# A helical minibinder against Spore-associated protein A

## The starting design and its site

The starting design is a 73-residue minibinder that lays two helices against strands and loops of Spore-associated protein A from Nocardia. The target sequence may represent just one domain of that protein.

Target: MRTALLAAAAVATALTATATAPAADAAPVHQDGVVCFVHAIEPYKATAASIGAISFGFTIHCTGRPSWRTVTTKLWRFDLHDGRYYVHSERDDTSTEPDLETLYSASCTDAGILYQFHTEVVVNGFHGNWDHHSDNSDVVPLLC

Starting binder: DEAERERRALIRRLERQLRIAERKYRKFDAEERRARRSGRNNPRERRELRWLKRMARKMIRFARRLLRELRAA

Backbone model:
Amino acid sequence: MRTALLAAAAVATALTATATAPAADAAPVHQDGVVCFVHAIEPYKATAASIGAISFGFTIHCTGRPSWRTVTTKLWRFDLHDGRYYVHSERDDTSTEPDLETLYSASCTDAGILYQFHTEVVVNGFHGNWDHHSDNSDVVPLLC
Amino acid sequence: DEAERERRALIRRLERQLRIAERKYRKFDAEERRARRSGRNNPRERRELRWLKRMARKMIRFARRLLRELRAA
């Protein structure tokens, strides 16, 4: 004779006695819509010693072609001296291509100041459902 | 000539940036040690200090590499 029989009978009877469907059993979310995933491209330069432009951007993969999509990509600049983030460059893309890589170029105006940079990318889109995804690259030092 | 003056000016700026990063690293490391010794266990503060130290260290390494390249040119 094991106490498990007593516990099982009591619990099962109590739970099944609420056989009216729990309100928390909402219908499964229908997943017919397009879902997109973005990847932030780590900022870089062609030549590390150059004061030239910084490349940044994103890649995106979607499960299909969205009806509407906006990808916002920011090049963040962190100044270690004051401990603050600044938006160095911000770009928008409205392509609906399911698989895309986009590179942007941001100019440097400080003529040789060293900052920490990273890329932030956010996608918002619609095709039967609203879709949202984001990514941040690792932070890297670059001359600007 | 102009190109040489620009290169030397960049070297001097990078030397300044390197010294700043080294000071910041030492400051953050000291703050982390002080917080640990005082018995305060604030996980957010500790994560922020470790992150700041990592950023300073990355900058130090990059600046040293870039200075080697510029001085060799």

The binder's first helix runs from target Leu143 and Gly112, past Leu114, to the loop holding Leu80 and His81. Its second helix begins over target Phe78 and Tyr85, crosses Gln116, Val139 and Pro141, and ends near Ala48 and Ala49.

All structures and binding effects here are computed, with none measured in the laboratory. Each variant carries one or two swaps in the binder and is compared with the parent sequence, meaning the best design up to that point.

## The first helix and the flank of the second

The first variant has phenylalanine in place of Leu10, which packs on target Gly112 and Leu143, and isoleucine in place of Lys24, which lies against target Leu80 and His81 and hydrogen-bonds to the His81 backbone. It is a far poorer predicted binder. No reliable pose emerges, so its contacts are unknown. Isoleucine cannot make lysine's side-chain hydrogen bond, and the ring may be too bulky, but neither swap can be blamed alone.

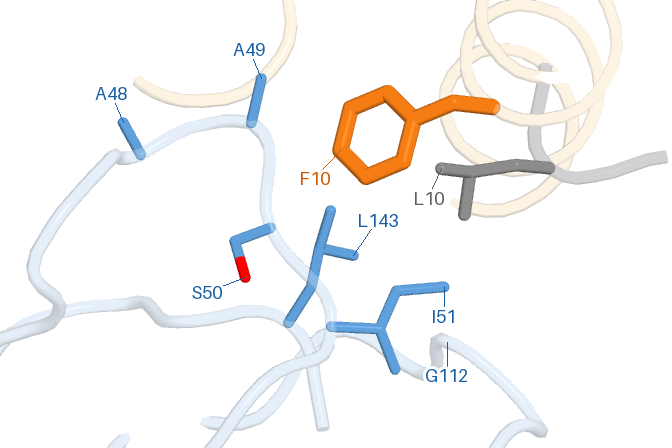
Phenylalanine in place of Leu10 near target Gly112 and Leu143, with the old side chain gray, the new one orange and target residues blue. Dashes in these pictures mark polar contacts in a single prediction; the description keeps to bonds found in a majority of the models.

Next, valine goes in place of Ala63, which grazes target Leu114, and glutamine in place of Arg65, which has no lasting target contact. The pair is predicted to destabilize the complex. Again the binder's placement is uncertain. Valine, branched close to the backbone, suits helices less well than alanine, which may contribute.

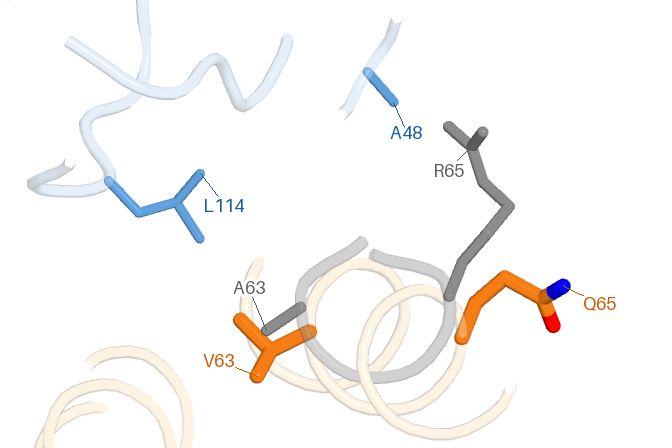
Valine in place of Ala63 and glutamine in place of Arg65, with target Ala48 and Leu114.

## Around target Leu114

Another variant puts methionine in place of Ala21, which only brushes target Leu80, and threonine in place of Phe62, which rests on target Ala48, Leu114 and Pro141. This is a better predicted binder and becomes the parent sequence. Met21 reaches target Leu114, Thr62 keeps Leu114 and Pro141, and the binder's Gln17 gains a hydrogen bond to the Leu114 backbone. Adding bulk on one helix while trimming the other may seat the binder better, though the two effects cannot be separated.

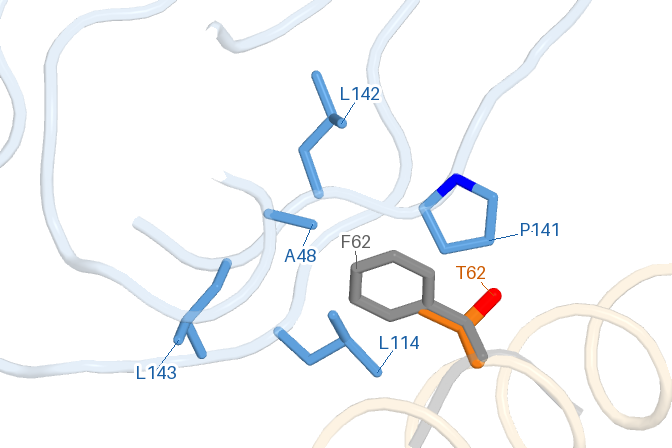
Threonine in place of Phe62, with target Ala48, Leu114 and Pro141.

Histidine is then tried in place of Met59, which spans target Leu80, Leu114, Tyr115, Gln116 and Pro141. The swap is predicted to stabilize the complex and is kept. His59 packs only on Leu80 and Leu114 but hydrogen-bonds to the latter's backbone, while the binder's Met21 shifts from Leu114 to Leu80. The bond may help, as may a side chain less flexible than methionine.

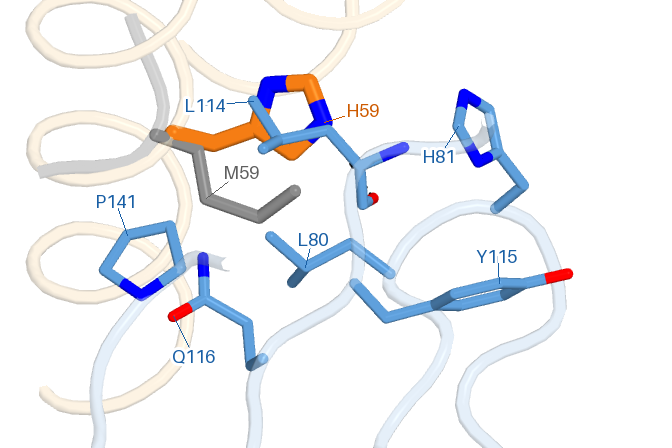
Histidine in place of Met59, among target Leu80, Leu114, Tyr115 and Gln116.

## Target Phe78 and Gln116

Glutamate in place of Arg44, which makes no regular contact, comes with methionine in place of Trp51, which packs on target Phe78. The result is a poorer predicted binder. Neither new residue holds on to the target. Losing the broad aromatic surface against Phe78 is a plausible cause, although the charge reversal could also matter.

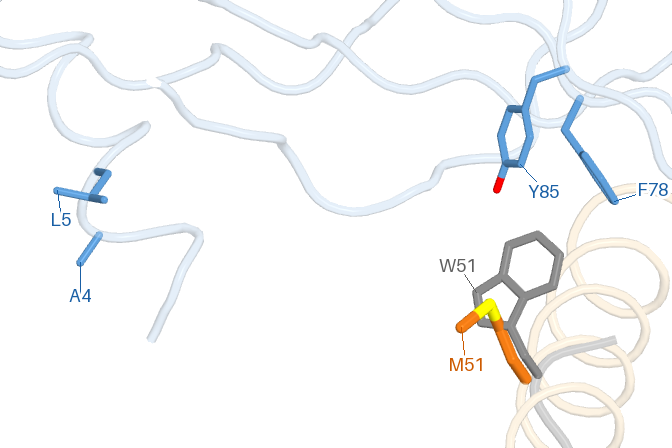
Methionine in place of Trp51, with target Phe78 and Tyr85.

The binder's Met55 packs on target Leu80, Gln116 and Val139, and its backbone hydrogen-bonds to Gln116. Phenylalanine in place of Met55 is predicted to destabilize the complex greatly. The ring keeps those contacts and adds target Phe78, yet the binder's Gln17 loses its bond to the target Gly112 backbone, and Lys24 stops packing on the Leu80 loop. A rigid ring may force the helices into a less favorable position.

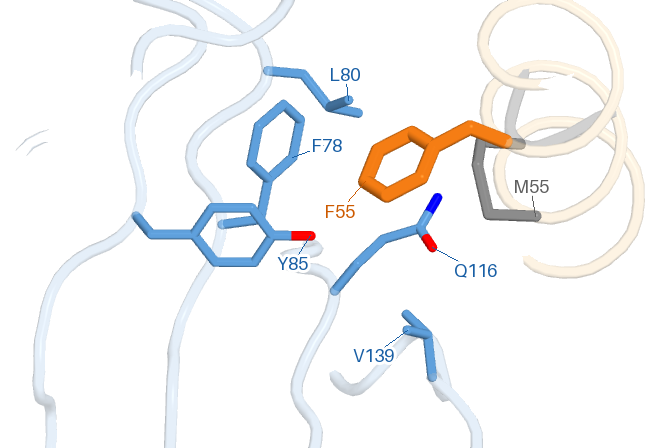
Phenylalanine in place of Met55 near target Phe78, Leu80, Gln116 and Val139, with the old binder overlaid on the new pose.

The same phenylalanine in place of Met55 is next combined with proline in place of Glu6, a residue just within reach of target Ile51. This too is a much poorer predicted binder. Pro6 makes no stable contact, Phe55 touches target Phe78, Gln116 and Val139, and Gln17 again loses its bond to target Gly112. Proline can disrupt a helix, but the phenylalanine alone could account for the result.

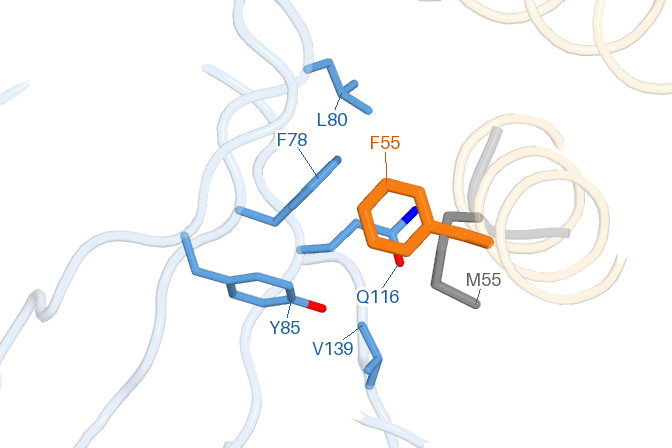
Phenylalanine in place of Met55, with target Phe78, Leu80, Gln116 and Val139.

## The periphery

A further variant has methionine in place of Glu6, at the fringe of the site by target Ile51, and glutamine in place of the binder's Glu48, which has no consistent partner. Together they are predicted to destabilize the complex. Neither new side chain engages the target. Both remove a negative charge, but the contacts offer no explanation.

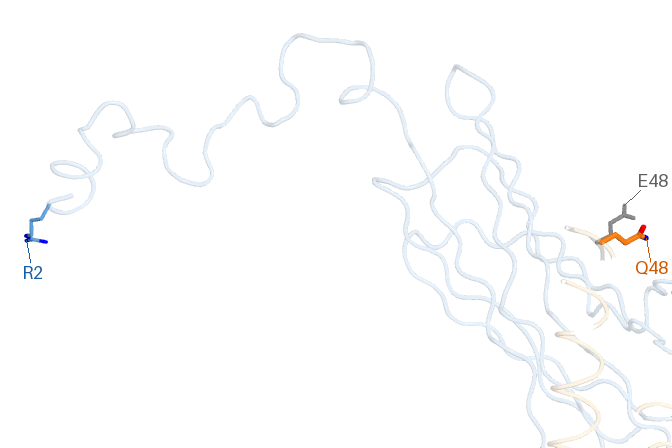
Glutamine in place of the binder's Glu48, with target Arg2.

## Along the second helix

Valine in place of His59 is paired with phenylalanine in place of Leu66. The histidine packs on target Leu80 and Leu114 and bonds to the Leu114 backbone, while the leucine covers target Ala48 and Ala49. A large destabilization of the complex is predicted. Val59 adds target Gln116 and Phe66 adds Leu114 and Leu143, but both the histidine's hydrogen bond and Gln17's bond to target Gly112 disappear. The extra packing may come at the cost of fit, through either swap.

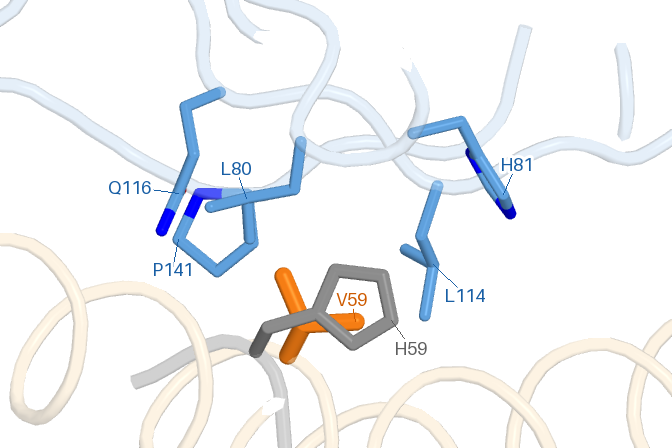
Valine in place of His59, with target Leu80, Leu114 and Gln116.

Valine is also tried in place of Met55, the residue lying across target Leu80, Gln116 and Val139. It makes a far poorer predicted binder. Val55 gains target Phe78 but no longer reaches Val139, and the binder's His59 comes off Leu80. With both a smaller and a larger replacement faring badly, this position seems to need methionine's long, unbranched chain.

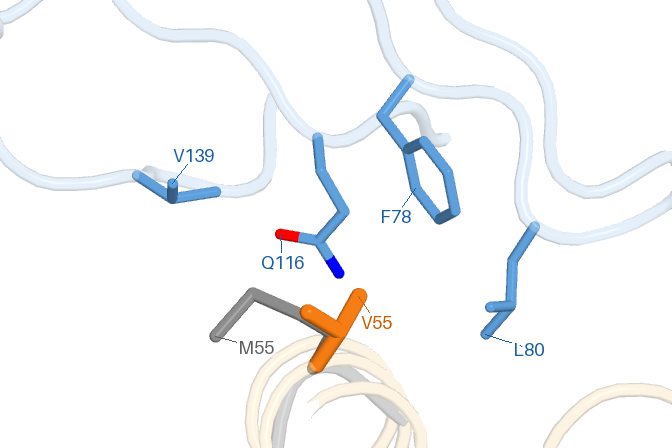
Valine in place of Met55, with target Phe78, Leu80, Gln116 and Val139.

The next variant has valine in place of Leu52, which touches target Phe78, and methionine in place of Leu70, which touches target Ala49. These swaps are predicted to destabilize the complex considerably. Met70 keeps its contact, but Val52 falls short of Phe78. The binder's Trp51 also leaves Phe78, and Lys24 loses its packing on target Leu80 and His81. Loosening at that end is a likely cause, although the valine is not tested alone.

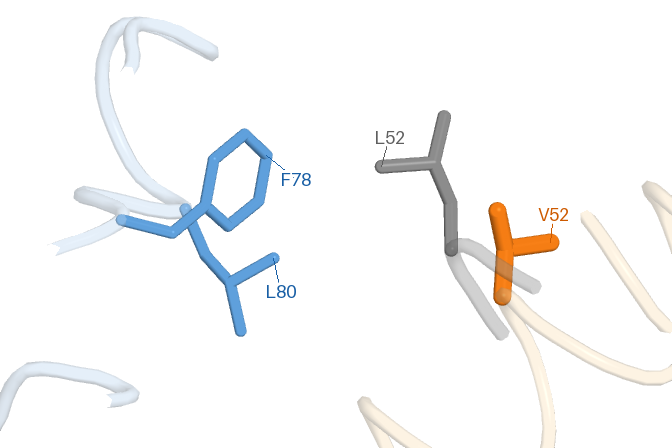
Valine in place of Leu52, with target Phe78 and Leu80.

## The patch around target Leu80

Lysine in place of Arg13, which packs on target Ala111 and bonds to its backbone, accompanies leucine in place of His59, the partner of target Leu80 and Leu114. The variant is a better predicted binder, and both swaps pass into the parent sequence. Lys13 only skims target Ala111 and Gly112. Leu59 gives up the hydrogen bond but packs on target Leu80, Leu114, Tyr115 and Gln116, and the binder's Phe28 and Ala56 close on Leu80. Better nonpolar packing is the probable benefit, though the lysine may contribute.

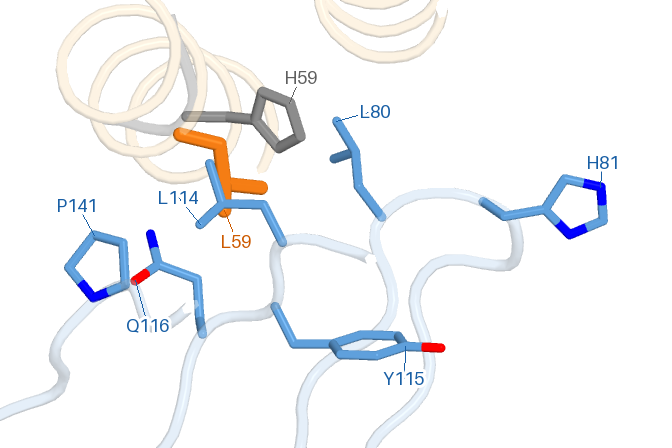
Leucine in place of His59, among target Leu80, Leu114, Tyr115 and Gln116.

On this parent, tryptophan goes in place of Phe28, which rests on target Leu80, and phenylalanine in place of Met55, now against target Phe78 and Gln116. The combination is a much poorer predicted binder. Trp28 still meets Leu80, and Phe55 keeps its partners and adds target Val139. Lost contacts do not explain the drop, though two enlarged side chains might crowd this region.

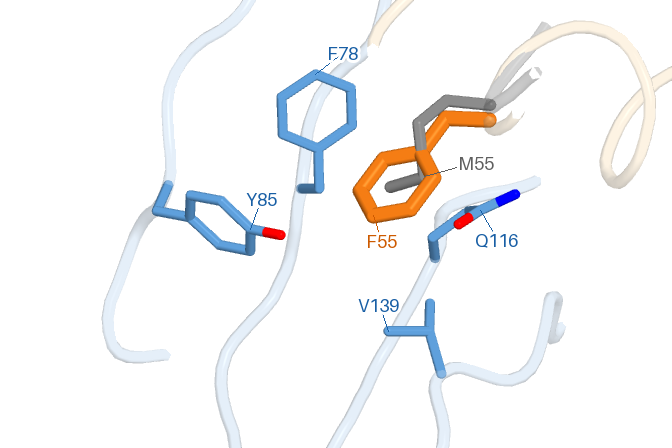
Phenylalanine in place of Met55, with target Phe78, Tyr85, Gln116 and Val139.

Phenylalanine in place of Met55 is then made alone, again replacing a side chain that packs on target Phe78 and Gln116. It is predicted to destabilize the complex, though less severely than with the tryptophan. The ring has the same partners, and the backbone bond to Gln116 survives. The contacts show no cause, but the result fits a preference for a flexible chain here.

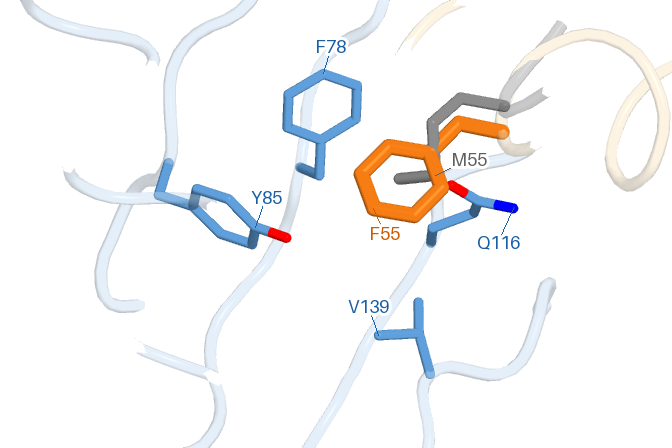
Phenylalanine in place of Met55, between target Phe78 and Gln116.

## The strands bearing target Gln116 and Pro141

The binder's Lys58 makes only glancing contact with target Gln116, Val139 and Pro141. Threonine in place of Lys58 gives a better predicted binder and is carried forward. Thr58 hydrogen-bonds to Gln116, and the neighboring Leu59 extends its packing to target Pro141. A short side chain with a hydroxyl probably pairs with the glutamine more readily than a long, mobile lysine does.

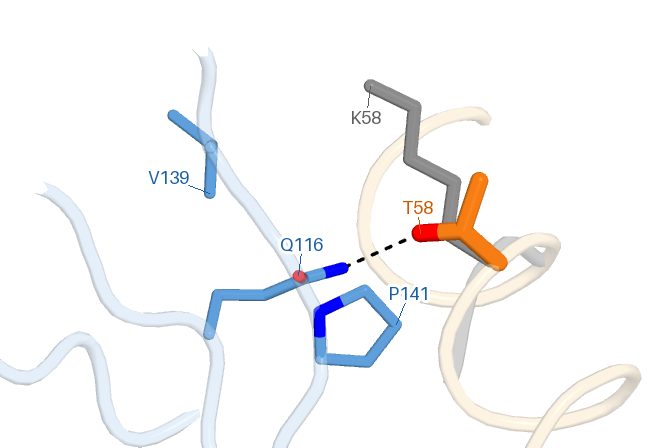
Threonine in place of Lys58, with target Gln116, Val139 and Pro141.

Histidine returns in place of Leu59, which now touches target Leu80, Leu114, Tyr115, Gln116 and Pro141. The swap is predicted to destabilize the complex. His59 retains only Leu80 and Leu114, with no hydrogen bond, and the binder's Phe28 and Ala56 lose Leu80. This isolates leucine's advantage over histidine, and suggests that a compact nonpolar side chain best fills the space.

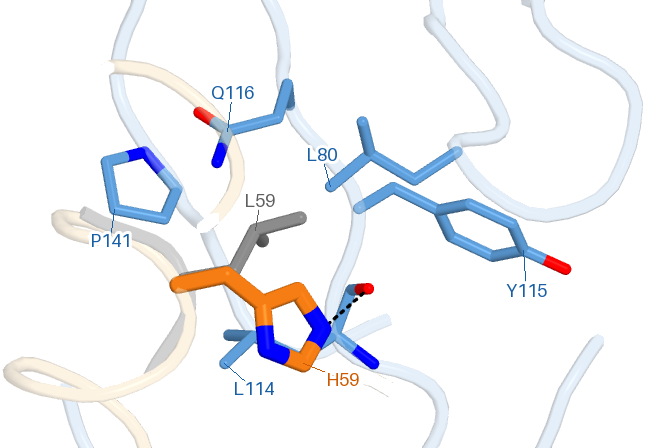
Histidine in place of Leu59, with target Leu80, Leu114, Tyr115, Gln116 and Pro141.

## The target Ala48 and Leu80 loops

Isoleucine is tried in place of Leu66, which packs on target Ala48, Ala49 and Leu143. It is about as good a predicted binder as the parent sequence, which stays unchanged. Ile66 holds only Ala49, while the binder's Lys13 gains packing on target Ala111. This edge of the site seems to tolerate a different shape at the same size.

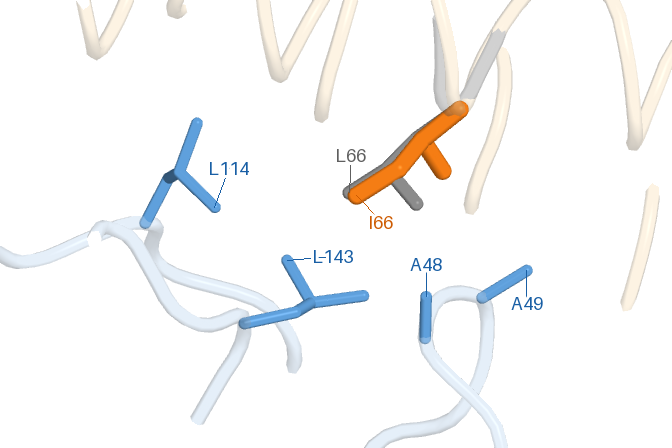
Isoleucine in place of Leu66, with target Ala48, Ala49 and Leu143.

Tryptophan in place of Phe28, on target Leu80, is combined with histidine in place of Leu59, which bridges target Leu80 and the Leu114 strand. A poorer predicted binder results. Trp28 stays on Leu80, and His59 bonds to the Leu114 backbone but lacks leucine's contacts with target Tyr115, Gln116 and Pro141. The bond apparently does not make up for that packing, and the tryptophan's own effect is unresolved.

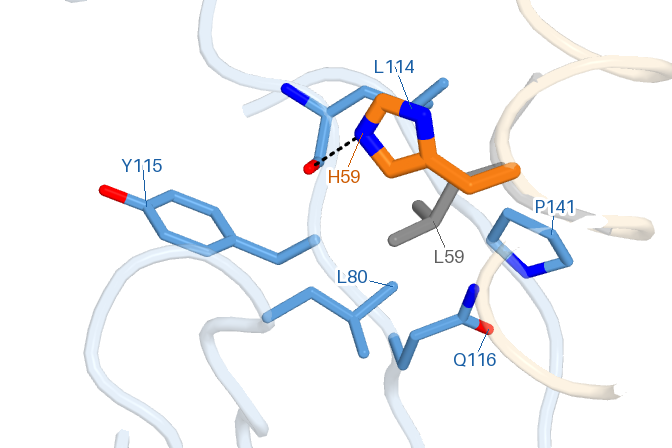
Histidine in place of Leu59, near target Leu80, Leu114 and Gln116.

Threonine in place of Arg65, which scarcely reaches target Ala48, is predicted to leave the stability of the complex about the same, and is not retained. Thr65 has no persistent contact, and the binder's Leu66 slips off target Leu143. Position 65 probably contributes little directly to the interface.

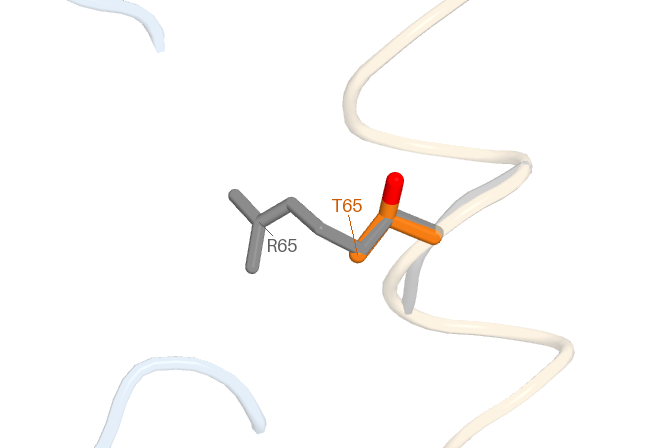
Threonine in place of Arg65, with the old binder overlaid on the new pose and no target residue near enough to draw.

## The resulting interface

The best design overall carries Lys13, Met21, Thr58, Leu59 and Thr62. It is a far better predicted binder than the starting design, and its interface is modelled with confidence.

Final binder: DEAERERRALIRKLERQLRIMERKYRKFDAEERRARRSGRNNPRERRELRWLKRMARTLIRTARRLLRELRAA

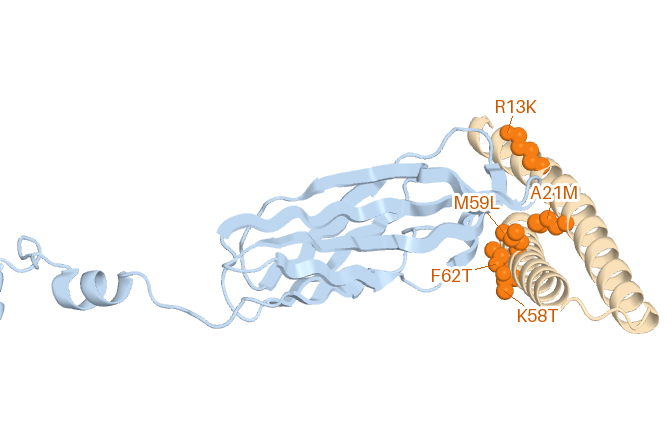
The final complex, with the target pale blue, the binder pale orange and side chains that differ from the start as orange spheres.

The predictions favor a nonpolar center over target Leu80 and Leu114. Leucine suits binder position 59 best among the residues tried, flanked by Met21, Phe28 and Ala56 on target Leu80. Position 55 favors flexible methionine across target Phe78, Gln116 and Val139, and position 58 favors threonine, which bonds to Gln116.

Other preferences rest on paired swaps or modelled contacts and are less certain. They include a small residue at binder position 62, tryptophan at 51 over target Phe78 and Tyr85, and leucine at 52. Along the first helix, polar Lys13, Gln17 and Lys24 bond to the target's backbone. Position 66 accepts leucine or isoleucine.

The predictions argue against phenylalanine or valine at position 55, and against trading Leu59 for histidine. Larger rings at 10, 28 and 66 appear only in poorer predicted binders, always beside another swap. Added bulk is best treated cautiously, since several variants gain contacts while being predicted to destabilize the complex.